Interviewer: What is the target, and where does the binder sit?

Designer: It is an Activator of Hsp90 ATPase homologue 1/2-like C-terminal domain-containing protein. Our 70-residue minibinder lays its first and third helices across an aromatic patch with a largely acidic rim. Every structure and outcome here is computed, with nothing measured in a lab.

Interviewer: The target sequence is: MPDSFTISATIPASPRAVYESWLDSSRHGDMTGSDATVDARVGGLFTAWDGYIEGTTRELAANQRIVQEWRTSEFPPGAPDSRLELTLEAVGGACRLTLKHTALPDGDGPKYRQGWEDYYFKPMKEYFARLAQNDRKQPRAAKPAKKEKPARSPRKAKASKKKA

The starting binder is: MIPYDELDPREQRRYDFYLWLFDRNPDFRNFYLANGGSGRDNFDYPDAVRLFALFRRWLRRQRRRRRRRQ

Computed backbone of the complex, before any changes:
């Protein structure tokens, strides 16, 4: 009998930040402390956790929902991929991330549920909390130049930023 | 070999993950040892990262071999 579960966490970042980070190879790796590759389109292949996790993206609804076929190196030979459904909802300035994982190999639900807590939710909360703290501690040497942007000369946006 | 305490916190999490996998997955453990990895007592983070990547390729080849046209 296939195994399944639903868990959720509040992530201290917007749904957009969480969604974009999940689907970006570099940011996914930064959140977890491992390597990921993501072809961020329906039908795109992905890997995560140094290739321990792999699968195919099946549905994308910007900033709201991601559905992926999902497996690990520990799935029995010939086992079909499981199904991962992420739902992202704004809660104040944060994101309620709900994760529904179905069609897992029989008996594996508790292991993968714990894995999501230890290797995704916890590091994701730490990652986004650290980003928020770093934003509050910007160095004074990086004081913004004048916010003077008169009606922009249409010539070159980049030149107007840095004269250099 | 890099001592565990000299790894940064993200590397420590990755090390813990690979050692956990080595302990519970005989296919990875056997592949790791057969391909130049040191034993459990000298488990080496850079080798674990590299050898797991090679193990993934080996697993994909095994899946293709089993699927032959039916």
């Amino acid at each position: 009998m296939p195994d399944s579960f639903t868990i959720s966490a509040t992530i201290p970042a917007s749904p957009r930040a969480v969604y974009e980070s999940w689907l970006d190879s570099s940011r996914h790796g930064d959140m977890t402390g491992s390597d990921a590759t993501v072809d961020a389109r329906v039908g795109g292949l992905f890997t995560a956790w140094d290739g321990y996790i792999e699968g195919t993206t099946r549905e994308l609804a910007a900033n709201q929902r991601i559905v992926q076929e999902w497996r690990t190196s520990e799935f029995p030979p010939g086992a079909p991929d499981s199904r991962l459904e992420l739902t992202l909802e704004a809660v104040g300035g944060a994101c309620r991330l709900t994760l529904k994982h179905t069609a897992l190999p029989d008996g594996d639900g508790p292991k993968y549920r714990q894995g999501w807590e230890d290797y995704y939710f916890k590091p994701m909360k730490e990652y986004f909390a650290r980003l928020a703290q770093n934003d509050r501690k910007q160095p004074r040497a990086a004081k913004p130049a004048k916010k003077e942007k008169p009606a922009r000369s249409p010539r070159k946006a980049k030149a107007s930023k840095k004269k250099a | 070999m890099i001592p565990y305490d000299e790894l940064d916190p993200r590397e420590q999490r990755r090390y813990d993950f690979y050692l956990w996998l080595f302990d519970r997955n005989p296919d990875f453990r056997n592949f790791y040892l057969a391909n130049g990895g040191s034993g459990r007592d000298n488990f080496d983070y850079p080798d674990a990262v590299r050898l797991f990547a090679l193990f993934r390729r080996w697993l994909r080849r095994q899946r293709r071999r089993r699927r032959r046209r039916q």

Each variant mutates the best binder so far, the parent. Would Arg13→Lys/Phe17→Trp hurt its grip?

Designer: Yes, predicted binding weakens. In the parent's first helix, both residues lie against the target's Trp49 and Tyr119. Arg13 also meets target Pro123 and forms a salt bridge with Glu126, while Phe17 reaches target Tyr52. The variant has no reliable pose, so I cannot separate lysine's shorter reach from tryptophan's bulk.

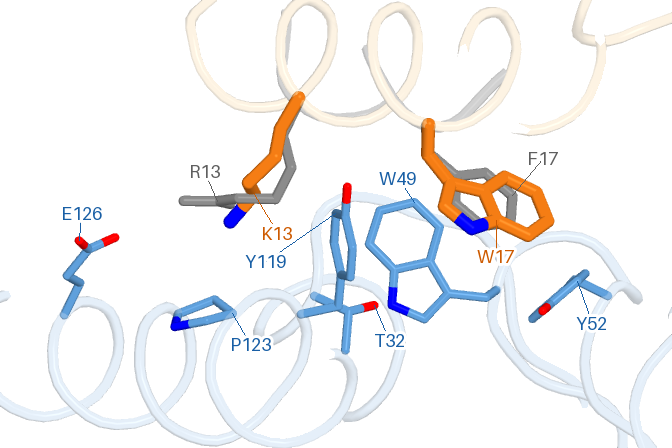
Arg13→Lys/Phe17→Trp overlaid on the parent's pose, with old side chains gray, new ones orange, and target residues including Trp49, Tyr119 and Glu126 blue. Throughout, dashed lines are the polar contacts of just the one model drawn; the discussion ignores those that don't recur across predictions.

Interviewer: Is Phe52→Leu/Arg66→Met likely to be harmful?

Designer: Yes, it is predicted to be. In the third helix, Phe52 rests on the target's Asp50 and Tyr52, while Arg66 only grazes its Pro77. Losing the ring may be the cost, but both change together and the variant cannot be placed confidently.

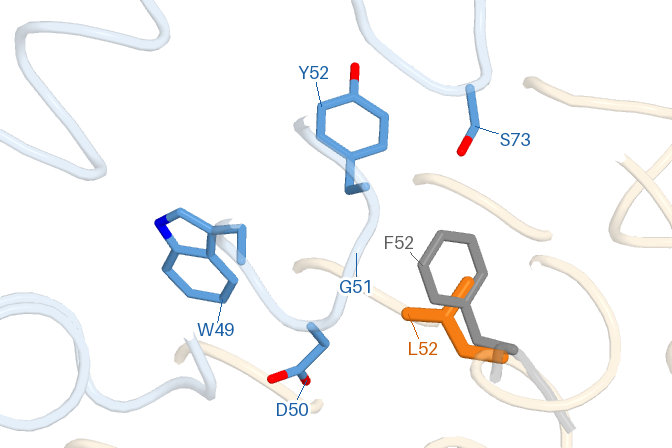
Phe52→Leu overlaid on the parent's pose, near target Asp50 and Tyr52.

Interviewer: Does binding get worse or better with Arg56→Glu/Leu59→Phe?

Designer: Most likely neither, by the prediction. Glu56 gives up arginine's hydrogen bond to the target's Asp50 backbone, stays against Gly51 and bonds to Ser73. The binder's larger Phe59 makes fuller contact with that serine. Gains and losses may cancel.

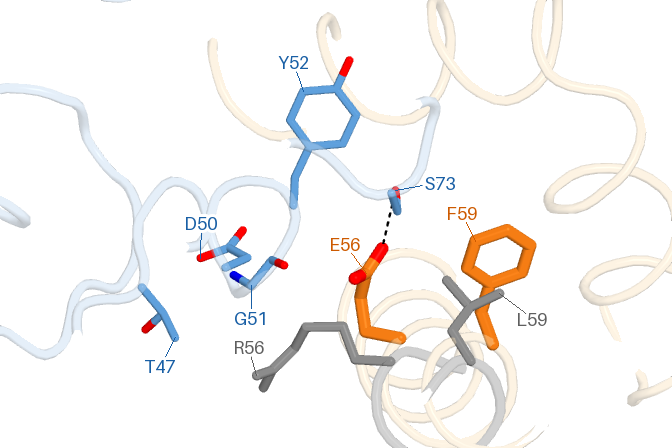
Arg56→Glu/Leu59→Phe beside target Asp50, Gly51 and Ser73.

Interviewer: Does Trp20→Tyr bind more tightly or more loosely than the parent?

Designer: Neither; modelled binding is about equal. This first-helix tryptophan skims the target's Tyr52 and Glu74, whereas tyrosine settles against its Tyr119. Either ring seems acceptable, and the starting design remains the parent.

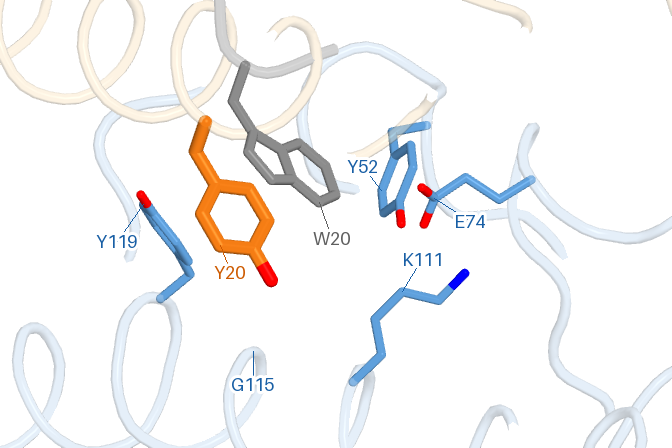
Trp20→Tyr with target Tyr52, Glu74 and Tyr119.

Interviewer: True or false: Arg56→Leu would outperform the parent.

Designer: True, by a large predicted margin, and it becomes the parent. Leucine keeps the contact with target Gly51 but loses those with Asp50, including the hydrogen bond. Elsewhere, binder Arg10 gains a bond to the target's Gly29 backbone. Glycine leaves its backbone exposed, and a compact nonpolar side chain may cover it better than charged arginine or glutamate.

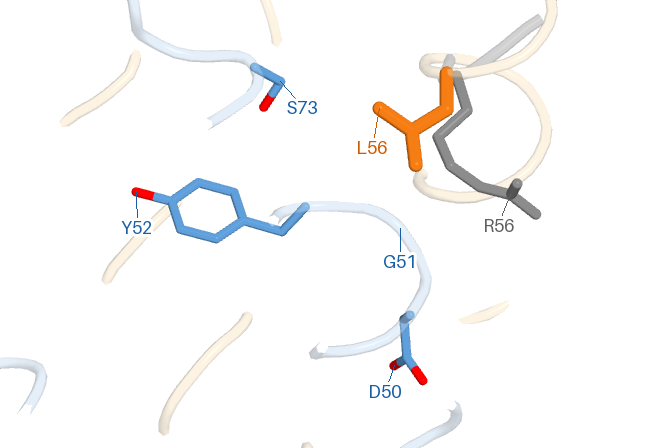
Arg56→Leu near target Asp50 and Gly51, with the old binder overlaid on the new pose.

Interviewer: Would Glu6→Val/Leu21→Phe hurt the grip?

Designer: Yes, it is expected to weaken. Loop position 6 has no lasting target contact either way. In the first helix, Phe21 adds target Tyr52 to leucine's contact with Glu74, but the binder shifts: its Arg14 stops packing against target Trp49, and its Tyr18 against target Asp50. The larger ring may unseat its neighbours, though it is not tested alone.

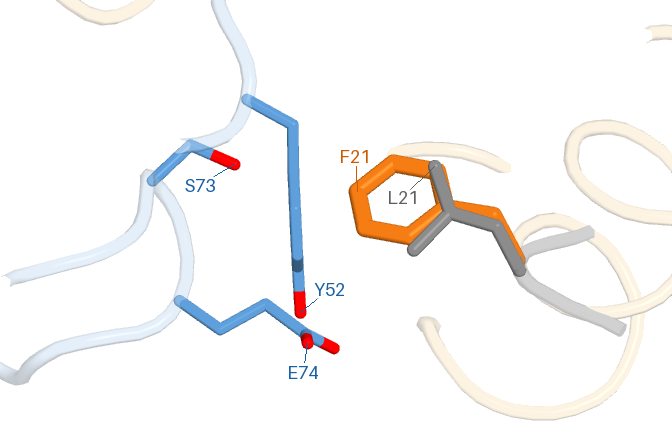
Leu21→Phe beside target Tyr52, Ser73 and Glu74.

Interviewer: Is Asp8→Thr likely to be harmful?

Designer: No, it is predicted to be neutral, and the parent stays. Neither residue at this loop position holds on to the target. Binder Arg10 gains a hydrogen bond to the target's Ser34 backbone, while binder Tyr18 loses its packing against Asp50.

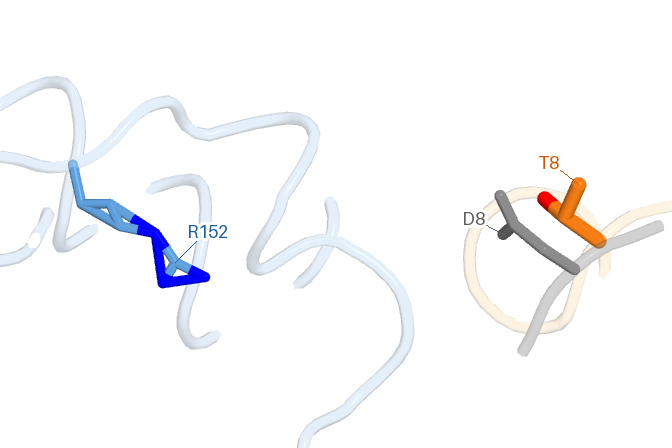
Asp8→Thr with target Arg152.

Interviewer: Is binding worse or better with Arg24→Thr?

Designer: Most likely neither, as computed. At the end of the first helix, arginine only brushes the target's Glu74 and Lys111, and threonine brushes just Glu74. There seems little to lose in this parent.

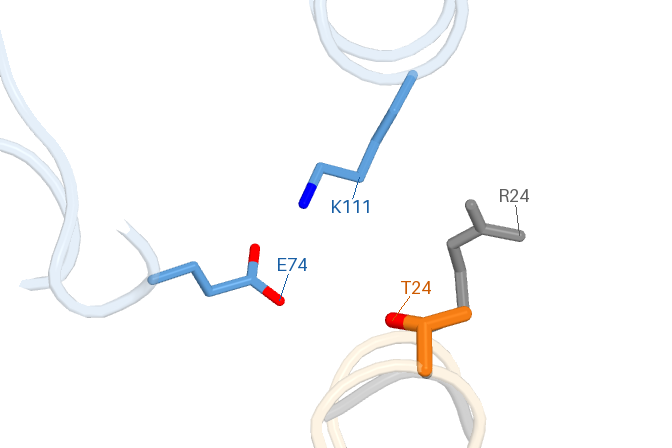
Arg24→Thr near target Glu74 and Lys111.

Interviewer: Does Arg13→Trp/Phe17→Val bind more tightly or more loosely?

Designer: Far more loosely, the prediction says, with no dependable pose. The pair removes both the charge facing target Glu126 and the ring lying among target Trp49, Tyr52 and Tyr119. Either loss could matter.

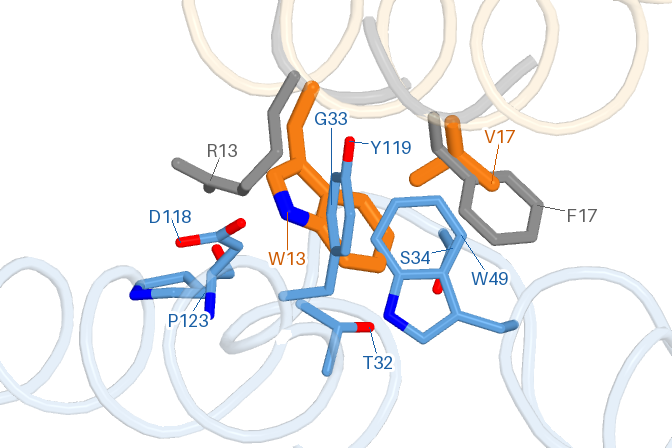
Arg13→Trp/Phe17→Val overlaid on the parent's pose, near target Trp49, Tyr119 and Pro123.

Interviewer: True or false: Arg13→Trp alone would outperform the parent.

Designer: False; predicted binding is far worse even with Phe17 intact, and again no clear pose emerges. Arginine can lay its slender chain along the target's Trp49 and Pro123 while its tip pairs with Glu126. A rigid, uncharged tryptophan presumably cannot do both jobs.

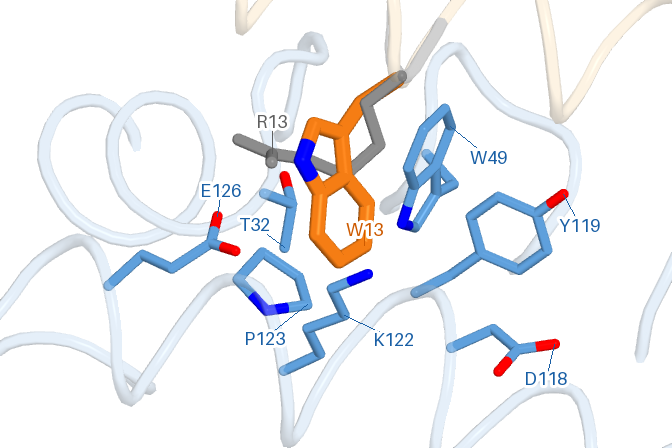
Arg13→Trp overlaid on the parent's pose, near target Trp49, Pro123 and Glu126.

Interviewer: Would Asp8→Thr/Asn25→Asp hurt the grip?

Designer: No, the predicted grip improves, and both mutations carry forward. Thr8 still makes no steady contact and is neutral alone, which points to Asp25, by itself or in combination. In the loop after the first helix, Asn25 hydrogen-bonds to target Glu74; in the shifted pose, Asp25 lies against that same acid. Like charges normally repel, so the contacts do not explain the gain.

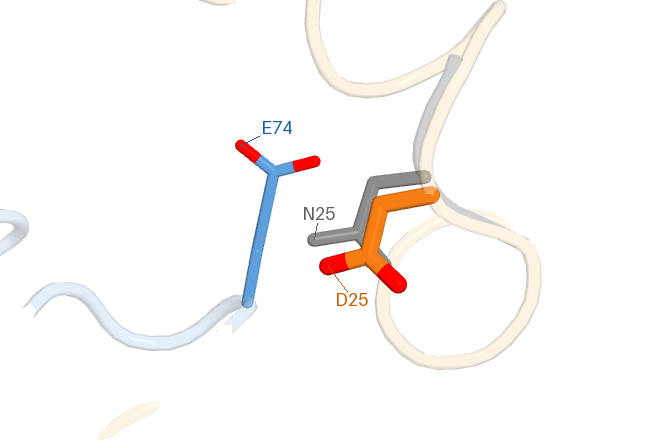
Asn25→Asp beside target Glu74.

Interviewer: Is the reversal Leu56→Arg likely to be harmful?

Designer: Yes, severely so in the prediction. Arginine stays against target Gly51 and regains its bond to the Asp50 backbone. As the pose moves, binder Arg63 forms a salt bridge with target Glu54, and binder Asp25 escapes the nearby like charge. All that sounds favourable, yet leucine again ranks far higher, supporting a nonpolar preference here.

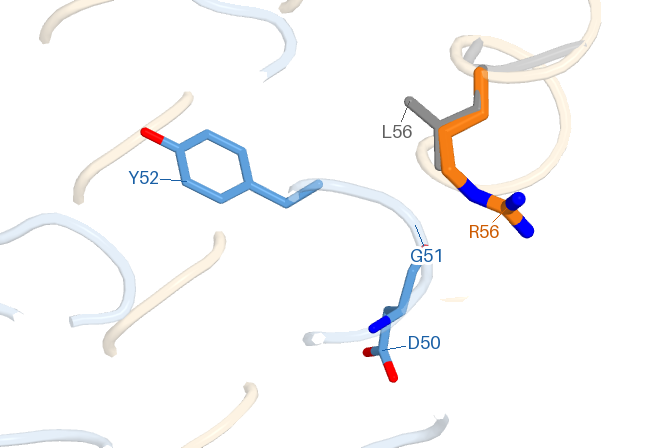
Leu56→Arg near target Asp50 and Gly51, with the old binder overlaid on the new pose.

Interviewer: Does binding get worse or better with Arg14→Gln/Phe17→Tyr?

Designer: Much worse, as modelled, with no trustworthy pose. Binder Arg14 forms salt bridges with the target's Asp35 and Asp50 and leans on Trp49. Glutamine lacks the charge, while Tyr17 brings a polar hydroxyl to the aromatic patch. Their effects cannot be separated.

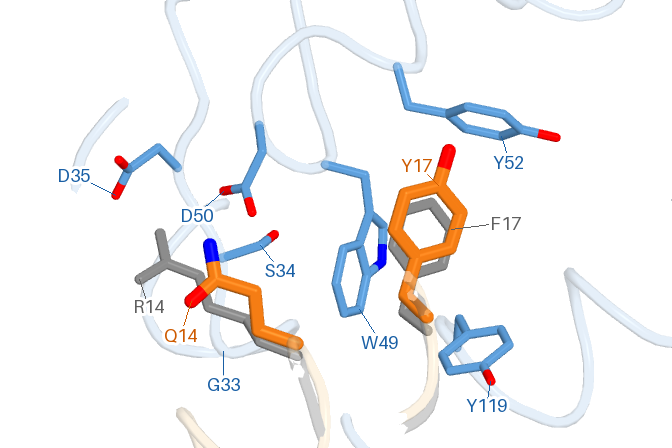
Arg14→Gln/Phe17→Tyr overlaid on the parent's pose, near target Asp35, Trp49 and Asp50.

Interviewer: Does Arg66→Met alone bind more tightly or more loosely?

Designer: Neither; it is expected to bind about as well, and is not kept. Both side chains rest on target Pro77, although the pose shifts and binder Arg14 loses its bridge to target Asp35. This suggests Phe52→Leu is the costly half of the earlier pair, allowing for the different parent.

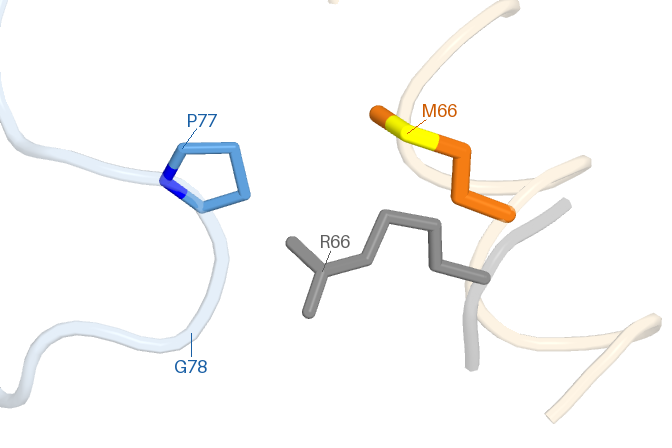
Arg66→Met beside target Pro77 and Gly78.

Interviewer: True or false: Arg13→Asp/Arg14→Pro would outperform the parent.

Designer: False, it is predicted to fall far short, and its placement is uncertain. The arginines that pair with target Glu126, Asp35 and Asp50 are gone. Aspartate probably adds repulsion, and proline, lacking a backbone amide hydrogen, may disrupt the helix.

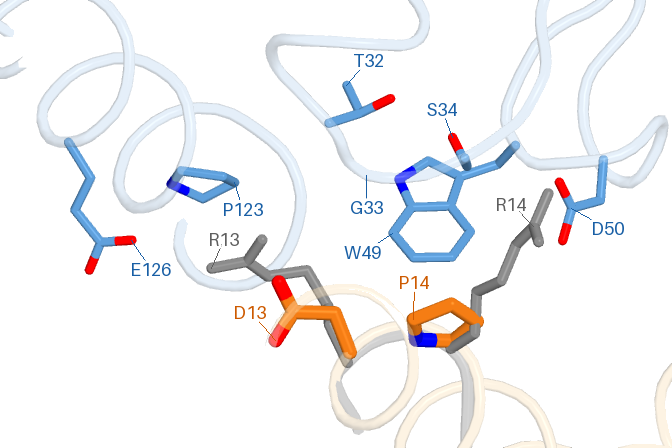
Arg13→Asp/Arg14→Pro overlaid on the parent's pose, near target Trp49, Asp50 and Glu126.

Interviewer: Would Arg13→Lys/Leu21→Pro hurt the grip?

Designer: Yes, computed binding drops sharply, leaving no settled pose. Lysine keeps the charge but may not match arginine's reach to target Glu126. Proline replaces a leucine that lies against target Tyr52 and Glu74, and could kink the helix. Neither mutation is tested alone.

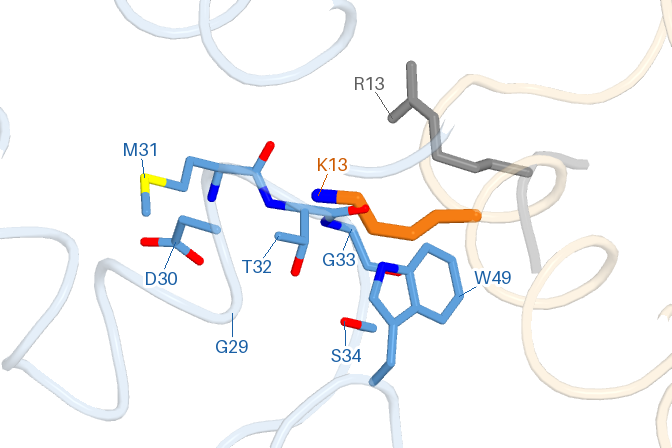
Arg13→Lys overlaid on the parent's pose, near target Thr32 and Trp49.

Interviewer: Is Arg24→Thr/Phe55→Tyr likely to be harmful?

Designer: No, it is predicted to help, and both are kept. Where Arg24 grazes target Lys111, Thr24 nestles against it and makes a hydrogen bond. In the third helix, Tyr55 loses phenylalanine's faint contact with target Ser73.

The pose also shifts. Binder Arg10 gains packing against target Ser34 and a salt bridge with Asp35, and binder Asp16 gains a backbone hydrogen bond to target Tyr119. Binder Arg13 stops packing against that tyrosine, and binder Leu21 against target Glu74. Neutral threonine plausibly suits a lysine neighbour, but alone it only ties an earlier parent, so the credit belongs to the pair.

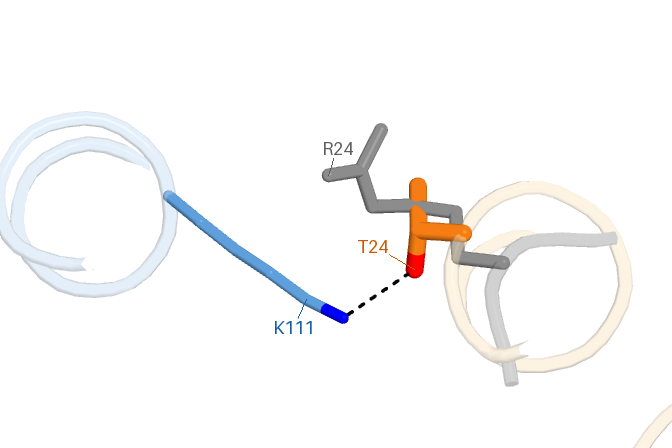
Arg24→Thr beside target Lys111.

Interviewer: Which design ranks best overall?

Designer: The one carrying Asp8→Thr/Arg24→Thr/Asn25→Asp/Phe55→Tyr/Arg56→Leu. Its predicted binding is far better than the start's, and its interface is modelled with confidence.

Its sequence is: MIPYDELTPREQRRYDFYLWLFDTDPDFRNFYLANGGSGRDNFDYPDAVRLFALYLRWLRRQRRRRRRRQ

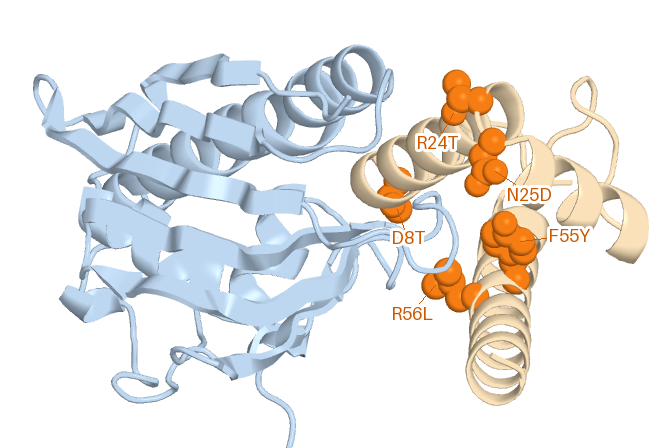
The final complex, with the target pale blue, the binder pale orange, and side chains that differ from the start as orange spheres.

Interviewer: So what does this target want from a binder?

Designer: The predictions favour a first helix that covers the aromatic patch and offers positive charges to the acids around it. Binder Arg13 has the clearest support, combining packing with a salt bridge to target Glu126. Binder Phe17, among the target's rings, and Arg14, facing target Asp50, also look worth keeping, though they change only in paired mutations. Binder Arg10 reaches target Asp35 but is never varied.

Further along the binder, they favour an aromatic at 20, leucine at 21, aspartate at 25 alongside Thr8, and Thr24 together with Tyr55. In the third helix, they strongly favour leucine at 56, against target Gly51, and probably phenylalanine at 52.

They argue against arginine at 56, replacing Arg13, and probably proline within the first helix. An extra hydrogen bond or salt bridge does not by itself mean better predicted binding.